# Stepwise mutation of a minibinder against a bacterial regulatory protein

The target is a bacterial regulatory protein, or possibly one domain of it.

Target sequence: MLNIGYGNIVPLNRIIAIVSSDSAPIKRMIHEGQKTGKLVDATYGRKTRSVVITDSGHIVLSAFTADSLAKRADGSYNESNSRKSDD

Starting binder sequence: MSEALKLLKEVTEEEAEELKKTGSKDLKKSLKNLRKDLVKYSAKASKENKKVLKKIIKLIDAALKIADELES

The two are predicted to dock like this:
């Protein structure tokens, strides 16, 4: 399970890729996902910094950076569960 | 192929075509950045997802090569 902030979680086995939101193709992907109802906004009003691409067809927006989410997805986060960081 | 990967492939194809048409420096940089992220995460991907990610990376590489040729 990957915690992408504010109690939102995504199963690790459903993640295809975590990418930065600053590229033109990803901005297009966000726009299309909103049109098709496949967008999950997990930013809680903060600036979108990354996108989690899932194999269910959903696109999850996160205010965490792609690097930060990738670290959490490695699983080392689960063993250090007491640490909390909002980068 | 999942819908999210299908969508990613489609939008990447469209932006790659735009790069080939315009030679936009901003779009070229944008596609290079996306390529870097996909390569990094593809190492963790399942066998099936890795195949699709590699196809998308190949699309980007082809567009970057053509854009470079237009500049020379």
């Amino acid at each position: 399970m990957l915690n992408i902030g504010y109690g939102n979680i995504v199963p690790l086995n459903r993640i295809i890729a975590i990418v930065s939101s600053d590229s033109a193709p990803i901005k297009r992907m966000i726009h299309e996902g909103q049109k098709t109802g496949k967008l999950v906004d997990a930013t809680y009003g903060r600036k979108t910094r990354s996108v989690v691409i899932t194999d269910s067809g959903h696109i999850v927006l996160s205010a965490f950076t792609a690097d930060s989410l990738a670290k959490r997805a490695d699983g080392s986060y689960n063993e250090s569960n007491s640490r909390k960081s909002d980068d | 192929m999942s819908e999210a990967l299908k969508l990613l492939k489609e939008v990447t194809e469209e932006e790659a075509e735009e790069l080939k048409k315009t030679g936009s420096k901003d779009l070229k940089k944008s596609l290079k950045n996306l390529r870097k992220d996909l390569v990094k995460y593809s190492a963790k991907a399942s066998k099936e997802n890795k195949k699709v990610l590699k196809k998308i990376i190949k699309l980007i590489d082809a567009a970057l090569k053509i854009a470079d040729e237009l500049e020379s």

All structures here are computed, and the effects on binding are estimates that no experiment has tested.

## Step 1: L5A

Leu5, in the binder's first helix, rests against target Ile16. Set against the starting design, the L5A variant is predicted to be an equivalent binder, so the starting sequence remains the working design.

Ala5 only grazes Ile16. Binder Tyr41, Asn49 and Leu53 also touch that residue in the starting design, which may make the leucine dispensable in this setting.

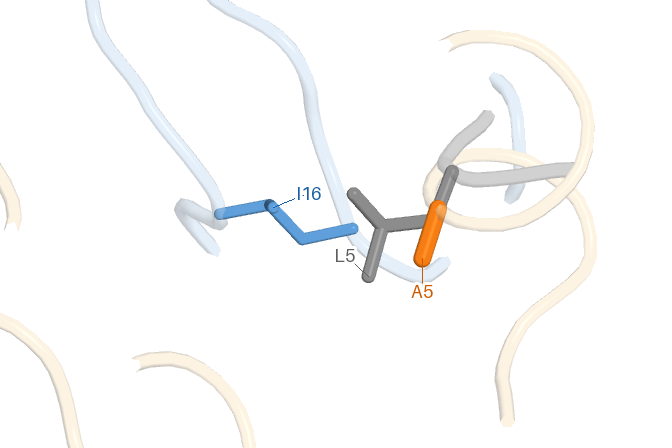
L5A beside target Ile16, with the old side chain in gray, the new one in orange and the target in blue. Throughout, dashed lines are the polar contacts of just the one model drawn; some don't hold up in repeat predictions, and the text doesn't count them.

## Step 2: E3L/E15D/Y41M/N49L

In the first helix, binder Glu3 brushes target Gly57, while Glu15 lies against Ala24 and Pro25 and forms a salt bridge with Arg28. Binder Tyr41, in the second helix, covers target Ile15 through Ile18, and Asn49, in the third, touches Ile16. Predicted engagement of the target wanes sharply, and the mutations are dropped.

The variant cannot be placed reliably on the target. Aspartate may be too short to reach Arg28, and methionine lacks tyrosine's broad ring, but the four effects cannot be separated.

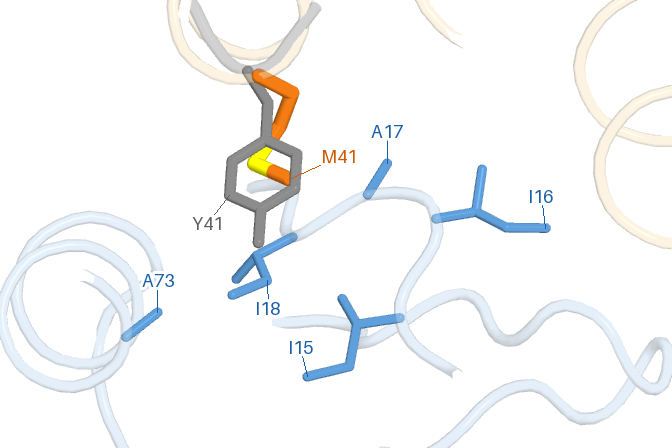
Y41M with target Ile15, Ile16, Ala17, Ile18 and Ala73.

## Step 3: Y41W

Binder Tyr41, lying across target Ile15, Ile16, Ala17 and Ile18, now changes alone. The modeled hold on the target is tighter, and Y41W enters the working design.

Trp41 gives up Ile16 but keeps the other contacts, reaches Ala70 on a target helix and hydrogen bonds to the backbone of Ile18. The larger ring probably helps by spanning strand and helix while offering its NH to the backbone. The gain comes even though binder Asp37 now sits near the like charge of target Asp67.

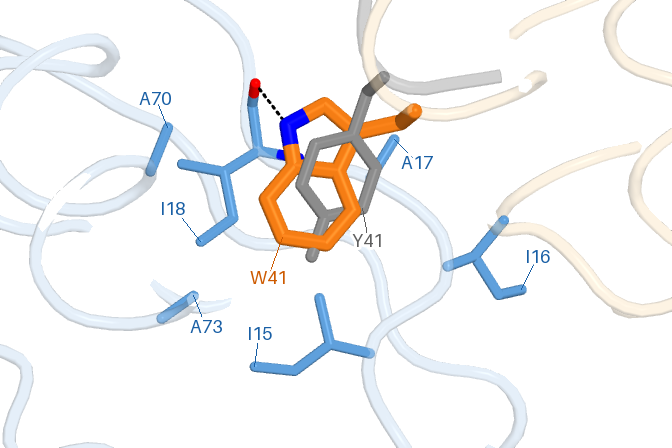
Y41W with target Ile15 through Ile18, Ala70 and Ala73.

## Step 4: N49R

Asn49, in the binder's third helix, contacts target Ile16. Compared with the working design, the N49R variant is expected to bind about equally well, and it is not kept.

Arg49 retains Ile16, hydrogen bonds to the backbone of target Asn13 and Ile15, and forms a salt bridge with Asp55. Meanwhile, binder Ser2 loses a hydrogen bond to the backbone of target Thr54. That loss, plus the cost of ordering and desolvating a long charged side chain, may cancel the additions.

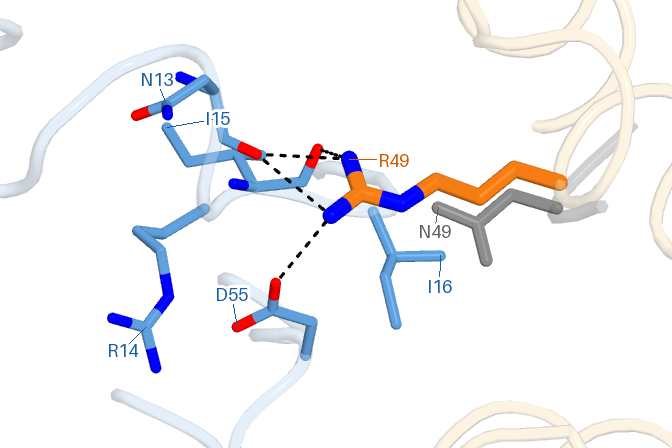
N49R with target Asn13, Arg14, Ile15, Ile16 and Asp55.

## Step 5: S2G/L7T/E14W/S30T

Binder Ser2 touches target Asp55 and bonds to the Thr54 backbone, Leu7 meets Met29 and Glu32, and Glu14 pairs with Arg28. In the second helix, binder Ser30 touches target Ser23 and bonds to the Ala24 backbone. Computed engagement falls steeply, and the working design stands.

Both backbone hydrogen bonds disappear, Gly2 scarcely reaches Asp55, Thr7 keeps only Met29, and Trp14 lies against Arg28 with no charge to offer. The accumulated loss of polar contacts is a likely cause, though no single mutation can be blamed.

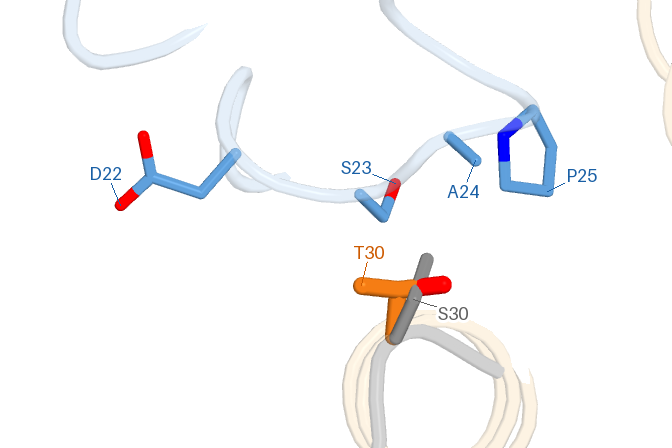
S30T with target Asp22, Ser23, Ala24 and Pro25.

## Step 6: K9L

Lys9, in the binder's first helix, has no lasting contact with the target. With leucine there, the predicted hold is neither tighter nor looser, so Lys9 stays.

Leu9 is equally uninvolved, as suits a position outside the interface. Binder Asp37 is no longer close to target Asp67, with no evident benefit.

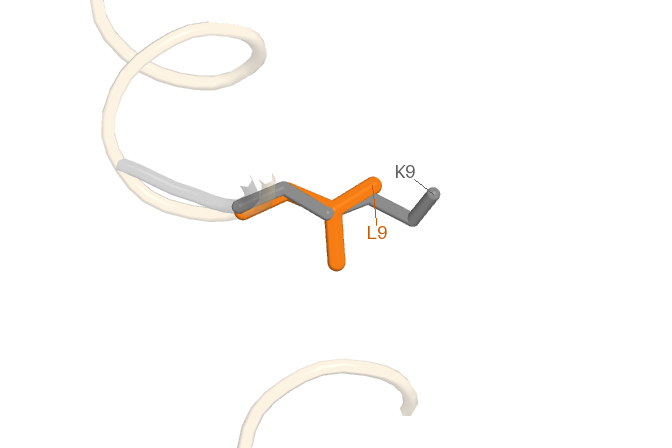
K9L, with no target residue near enough to draw.

## Step 7: V11I

Val11, in the binder's first helix, nestles against Pro25, Arg28 and Met29 of a target helix. The V11I variant is modeled as equivalent to the working design and is set aside.

Ile11 touches the same residues, while binder Glu15 loses contact with target Ala24. The site seems to accept an extra carbon without rewarding it.

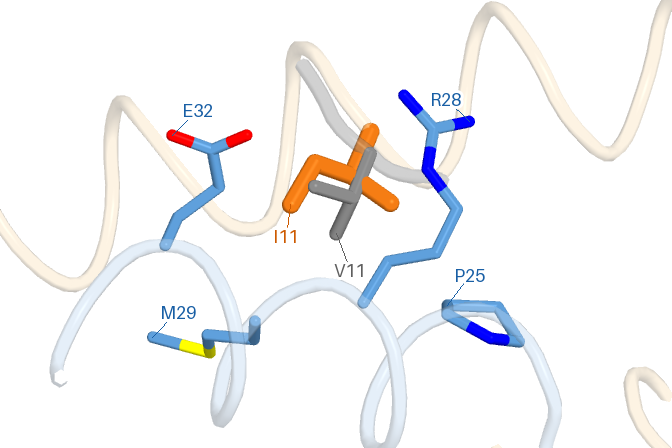
V11I with target Pro25, Arg28, Met29 and Glu32.

## Step 8: A4N

Ala4, near the start of the binder's first helix, touches only target Gly57. Predicted engagement intensifies with A4N, which joins Y41W in the working design.

Asn4 contacts target Met29, Ile53 and Gly57 and hydrogen bonds to the backbone of Thr54 and His58. It appears to fill space that alanine left open and to satisfy backbone groups there. This presumably outweighs two losses: the bond from binder Ser2 to Thr54, and the contact of binder Asn49 with target Ile16.

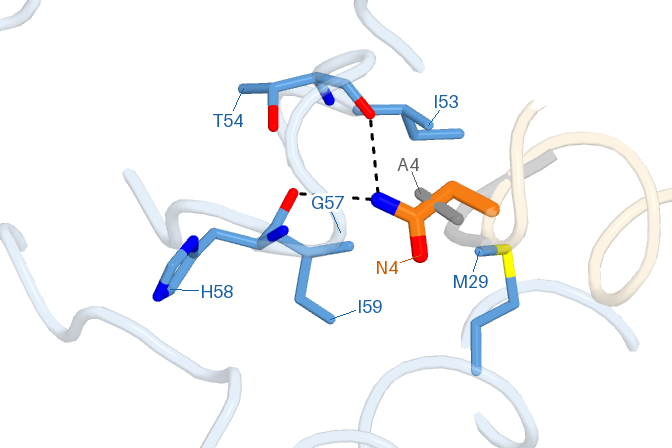
A4N with target Met29, Ile53, Thr54, Gly57, His58 and Ile59.

## Step 9: L7K/S30R/D37E/K44V

Binder Leu7 meets target Met29 and Glu32, and Ser30 meets Ser23 and the Ala24 backbone. Further along the second helix, binder Asp37 rests on target Val19 and bonds to the Ser20 backbone, and Lys44 pairs with Asp74. The computed hold is much looser, and none of the four is kept.

Lys7 preserves the leucine's partners, and Arg30 shifts toward Asp22 while still bonding to Ala24. Glu37 escapes target Asp67 but loses the Ser20 bond, and Val44 gives up the salt bridge. These two losses are plausible contributors, although neither is isolated here.

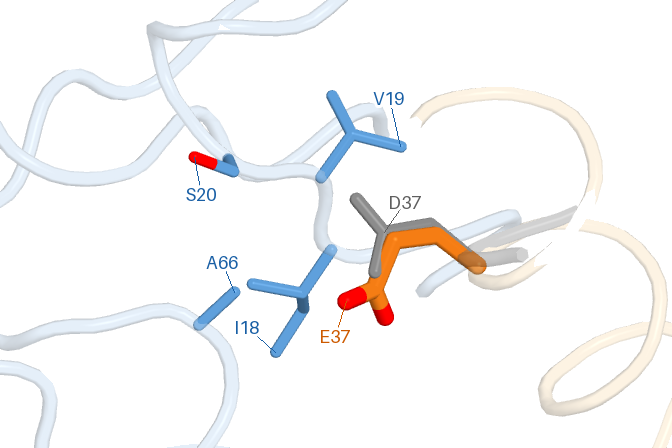
D37E with target Ile18, Val19, Ser20 and Ala66.

## Step 10: E14Q/L34M/L38K/L53I

Binder Glu14 pairs with target Arg28, and Leu34 sits among Val19, Pro25 and Ile26. Binder Leu38 lightly touches target Ala17 and Val19, as Leu53 does Ile16. Against the working design, this variant is predicted to be a far weaker binder and is discarded.

No dependable binding geometry emerges. Placing a lysine beside a nonpolar strand surface could be costly, as could removing the charge that faces Arg28.

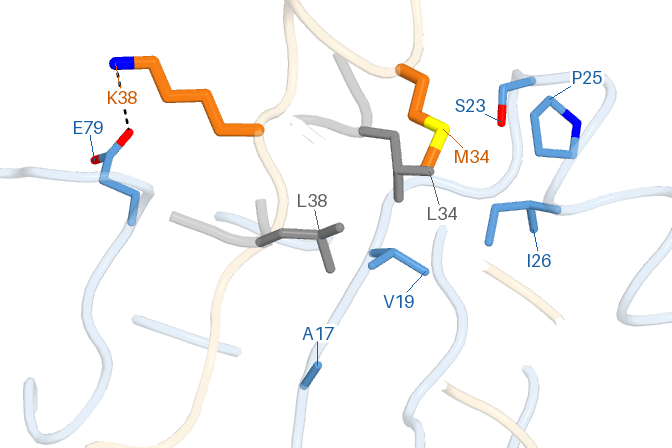
L34M and L38K with target Ala17, Val19, Ser23, Pro25, Ile26 and Glu79.

## Step 11: V11E

Binder Val11 now contacts target Pro25 and Arg28. Modeled engagement drops greatly with V11E, so valine is retained.

The complex is too uncertain to read contacts from. Although Arg28 is a potential partner for glutamate, the tolerance of isoleucine suggests that this site calls for nonpolar packing and penalizes a partly buried carboxylate.

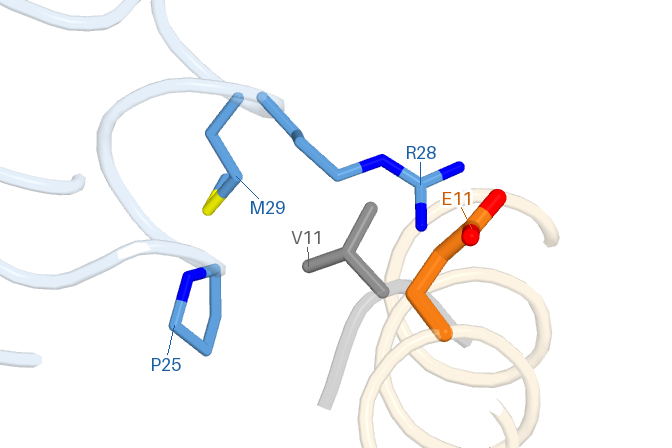
V11E overlaid on the working design's pose, with target Pro25, Arg28 and Met29.

## Step 12: L5A/L8I/S30A/L38M

Binder Leu5 touches target Ile16, and Leu8 touches Met29. Binder Ser30 contacts target Ser23 and bonds to Ala24, while Leu38 skims Ala17 and Val19. The expected hold is far looser, leaving the working design unchanged.

The variant has no trustworthy placement on the target. Alanine cannot make the serine's side-chain hydrogen bond, and three leucines are shortened or reshaped at once, so several causes are possible.

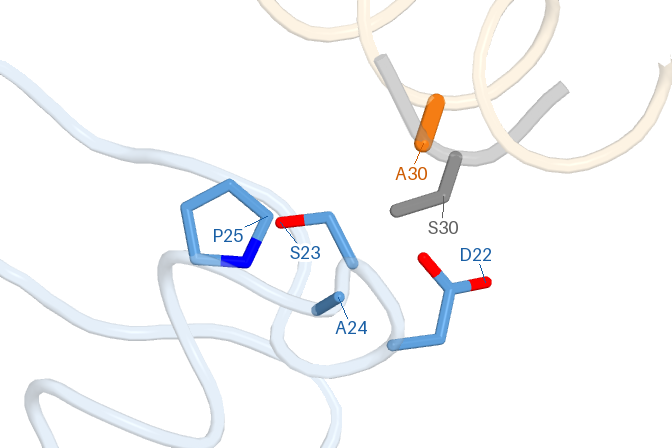
S30A overlaid on the working design's pose, with target Asp22 through Pro25.

## Step 13: D37S

Binder Asp37 lies on target Val19 and bonds to the Ser20 backbone, close to the negative charge of Asp67. The D37S variant is predicted to bind more weakly than the working design and is not adopted.

Ser37 keeps Val19 and removes the charge conflict, but the Ser20 bond goes, as does the bond from binder Trp41 to target Ile18. Anchoring to this strand seems to be worth more than relief from the repulsion.

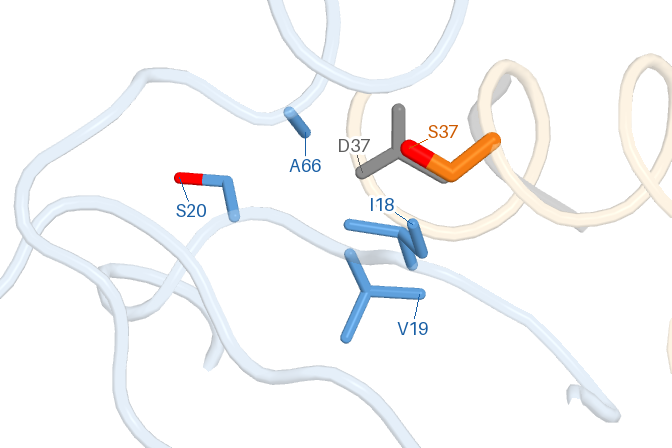
D37S with target Ile18, Val19, Ser20 and Ala66.

## Step 14: D37I

The same binder aspartate, with its contacts to target Val19 and Ser20, now becomes isoleucine. Computed engagement wanes, and Asp37 stays.

Ile37 touches Val19 but makes no bond to Ser20, and binder Lys40 loses its salt bridge with target Asp67. Glutamate, serine and isoleucine all lose the Ser20 bond, suggesting that it depends on both the length and the chemistry of aspartate.

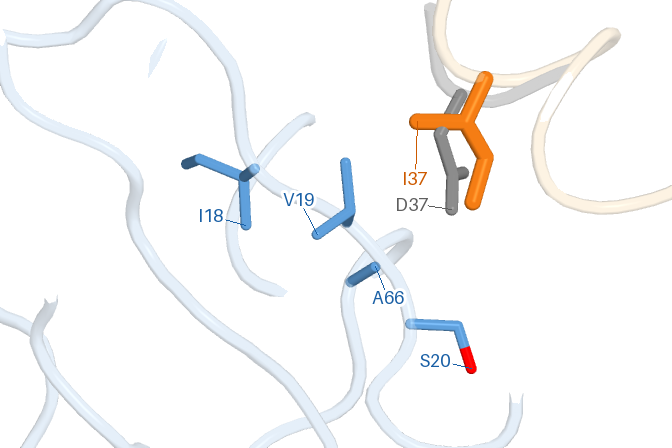
D37I with target Ile18, Val19, Ser20 and Ala66.

## Step 15: L5A

Binder Leu5 still rests on target Ile16, and L5A is now made in a design carrying A4N/Y41W. The predicted hold is much looser, so the leucine remains.

No reliable complex is obtained, although the same mutation is neutral in step 1. Since then, binder positions 41 and 49 have let go of Ile16, and Leu53 only grazes it. Leu5 may therefore have become the main cover for that hydrophobic residue. This mutation alone could also account for the result of step 12.

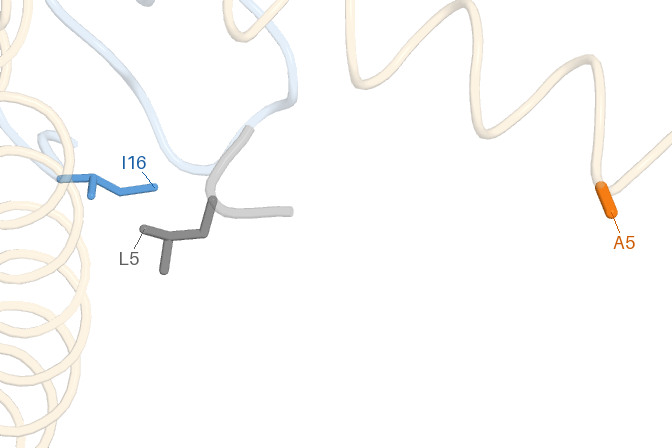
L5A overlaid on the working design's pose, with target Ile16.

## Step 16: L34F

Leu34, in the binder's second helix, fits between Val19 on a target strand and Pro25 and Ile26 on a target helix. Set against the working design, L34F is modeled as a weaker binder and is dropped.

Phe34 keeps Val19 and Pro25 but trades Ile26 for target Ser23, which binder Ser30 stops touching. The rigid ring probably fits this hollow less well than leucine. New contacts from binder Leu8 to target Ile53 and from binder Val11 to target Met29 do not make up the difference.

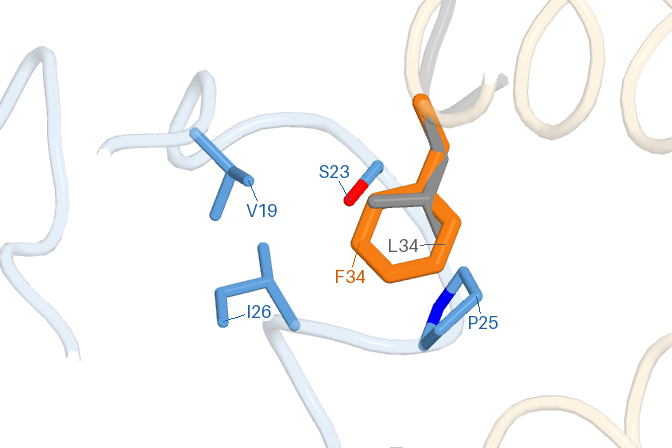
L34F with target Val19, Ser23, Pro25 and Ile26.

## Step 17: N4Q/N33L/K55L/E71A

Binder Asn4 contacts target Met29, Ile53 and Gly57 and bonds to the Thr54 and His58 backbone. Binder Asn33 just reaches target Asp22, while Lys55 and Glu71, in the binder's third helix, have no persistent target contact. Predicted engagement intensifies, and all four mutations pass into the working design.

Gln4 lies against target Met29, Gly57, His58 and Ile59, with its hydrogen bonding moved to the Gly57 backbone. Leu33 settles against target Ser20 and Asp22, while Leu55 and Ala71 stay out of the interface. Positions 4 and 33 are the likelier sources of the gain, but the credit belongs to the set, and an effect on helix stability is also possible.

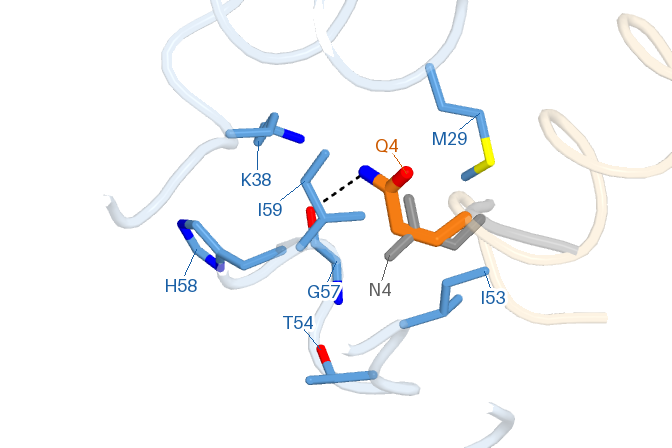
N4Q with target Met29, Lys38, Ile53, Thr54 and Gly57 through Ile59.

## Step 18: E3D/L31R/L34T/L38F

Binder Glu3 brushes target Lys38 and Gly57. In the binder's second helix, Leu31 touches target Pro25, Leu34 meets Val19, Pro25 and Ile26, and Leu38 skims Ala17 and Val19. The modeled hold is far looser, and the set is rejected.

The variant's position on the target is unresolved. Putting a charged residue and a small polar one around Pro25 probably erodes the hydrophobic center of the interface, though the other two mutations may contribute.

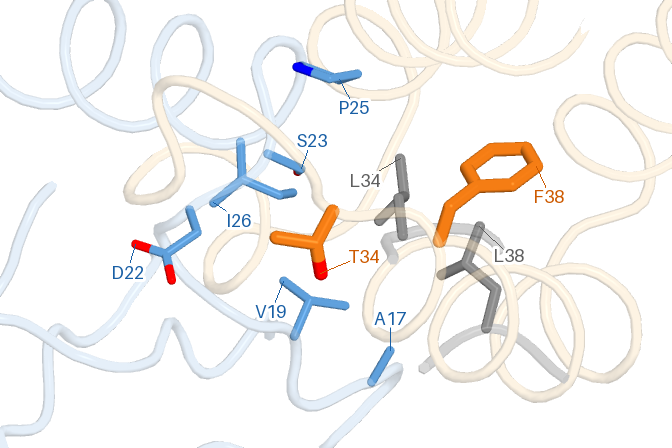
L34T and L38F overlaid on the working design's pose, with target Ala17, Val19, Asp22, Ser23, Pro25 and Ile26.

## Step 19: K51R

Lys51, in the binder's third helix, makes no sustained contact with the target. The K51R variant is predicted to bind about as well as the working design and is not carried forward.

Arg51 finds no target partner either, consistent with a charge-preserving swap away from the interface.

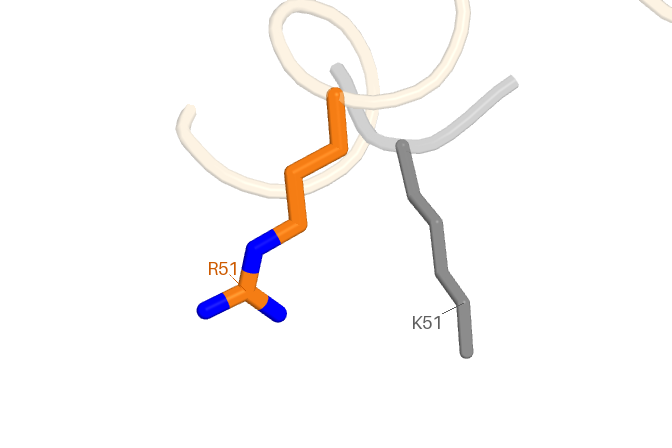
K51R, with no target residue near enough to draw.

## The resulting design

The best design is the one from step 17. It carries A4Q/N33L/Y41W/K55L/E71A relative to the start and is predicted to bind far more strongly, with a confidently modeled interface.

Final binder sequence: MSEQLKLLKEVTEEEAEELKKTGSKDLKKSLKLLRKDLVKWSAKASKENKKVLKLIIKLIDAALKIADELAS

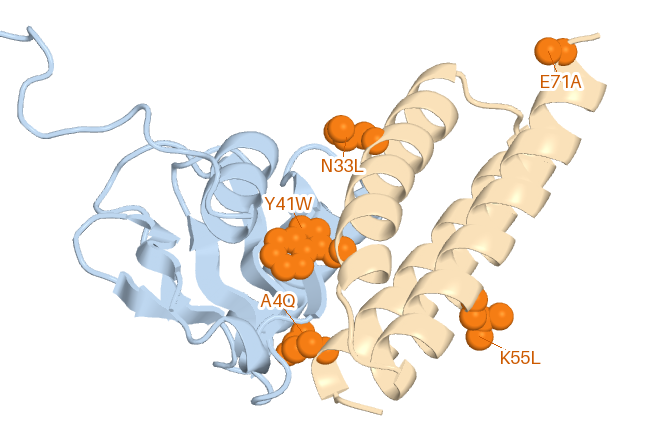
The whole final complex, with the target in pale blue, the binder in pale orange and the side chains that differ from the start as orange spheres.

## What this target wants from a binder

The predictions favor a nonpolar face covering target Ile16, Val19, Pro25, Ile26 and Met29. Binder leucines at 5, 7, 8, 31 and 34 supply it, together with valine or isoleucine at 11. At 41, tryptophan is preferred to tyrosine, apparently because it spans from the target's Ile18 strand to the helix bearing Ala70 and Ala73.

They also favor side chains that hydrogen bond to the target's backbone: an amide at binder position 4 near Gly57, Asp37 to Ser20, Trp41 to Ile18 and, less certainly, Ser30 to Ala24. Around the rim, binder Glu14 and Glu15 pair with target Arg28, binder Lys40 and Lys44 pair with target Asp67 and Asp74, and binder Leu33 adds packing, though none of these is tested alone.

The models argue against a negative charge at 11, phenylalanine at 34, and replacing Asp37 merely to relieve a nearby like charge. They show no benefit from extra polar contacts at 49 or from the single swaps at 9 and 51. Shortening Leu5 is also best avoided, since a contact that is dispensable in one design can become important once the surrounding interface changes.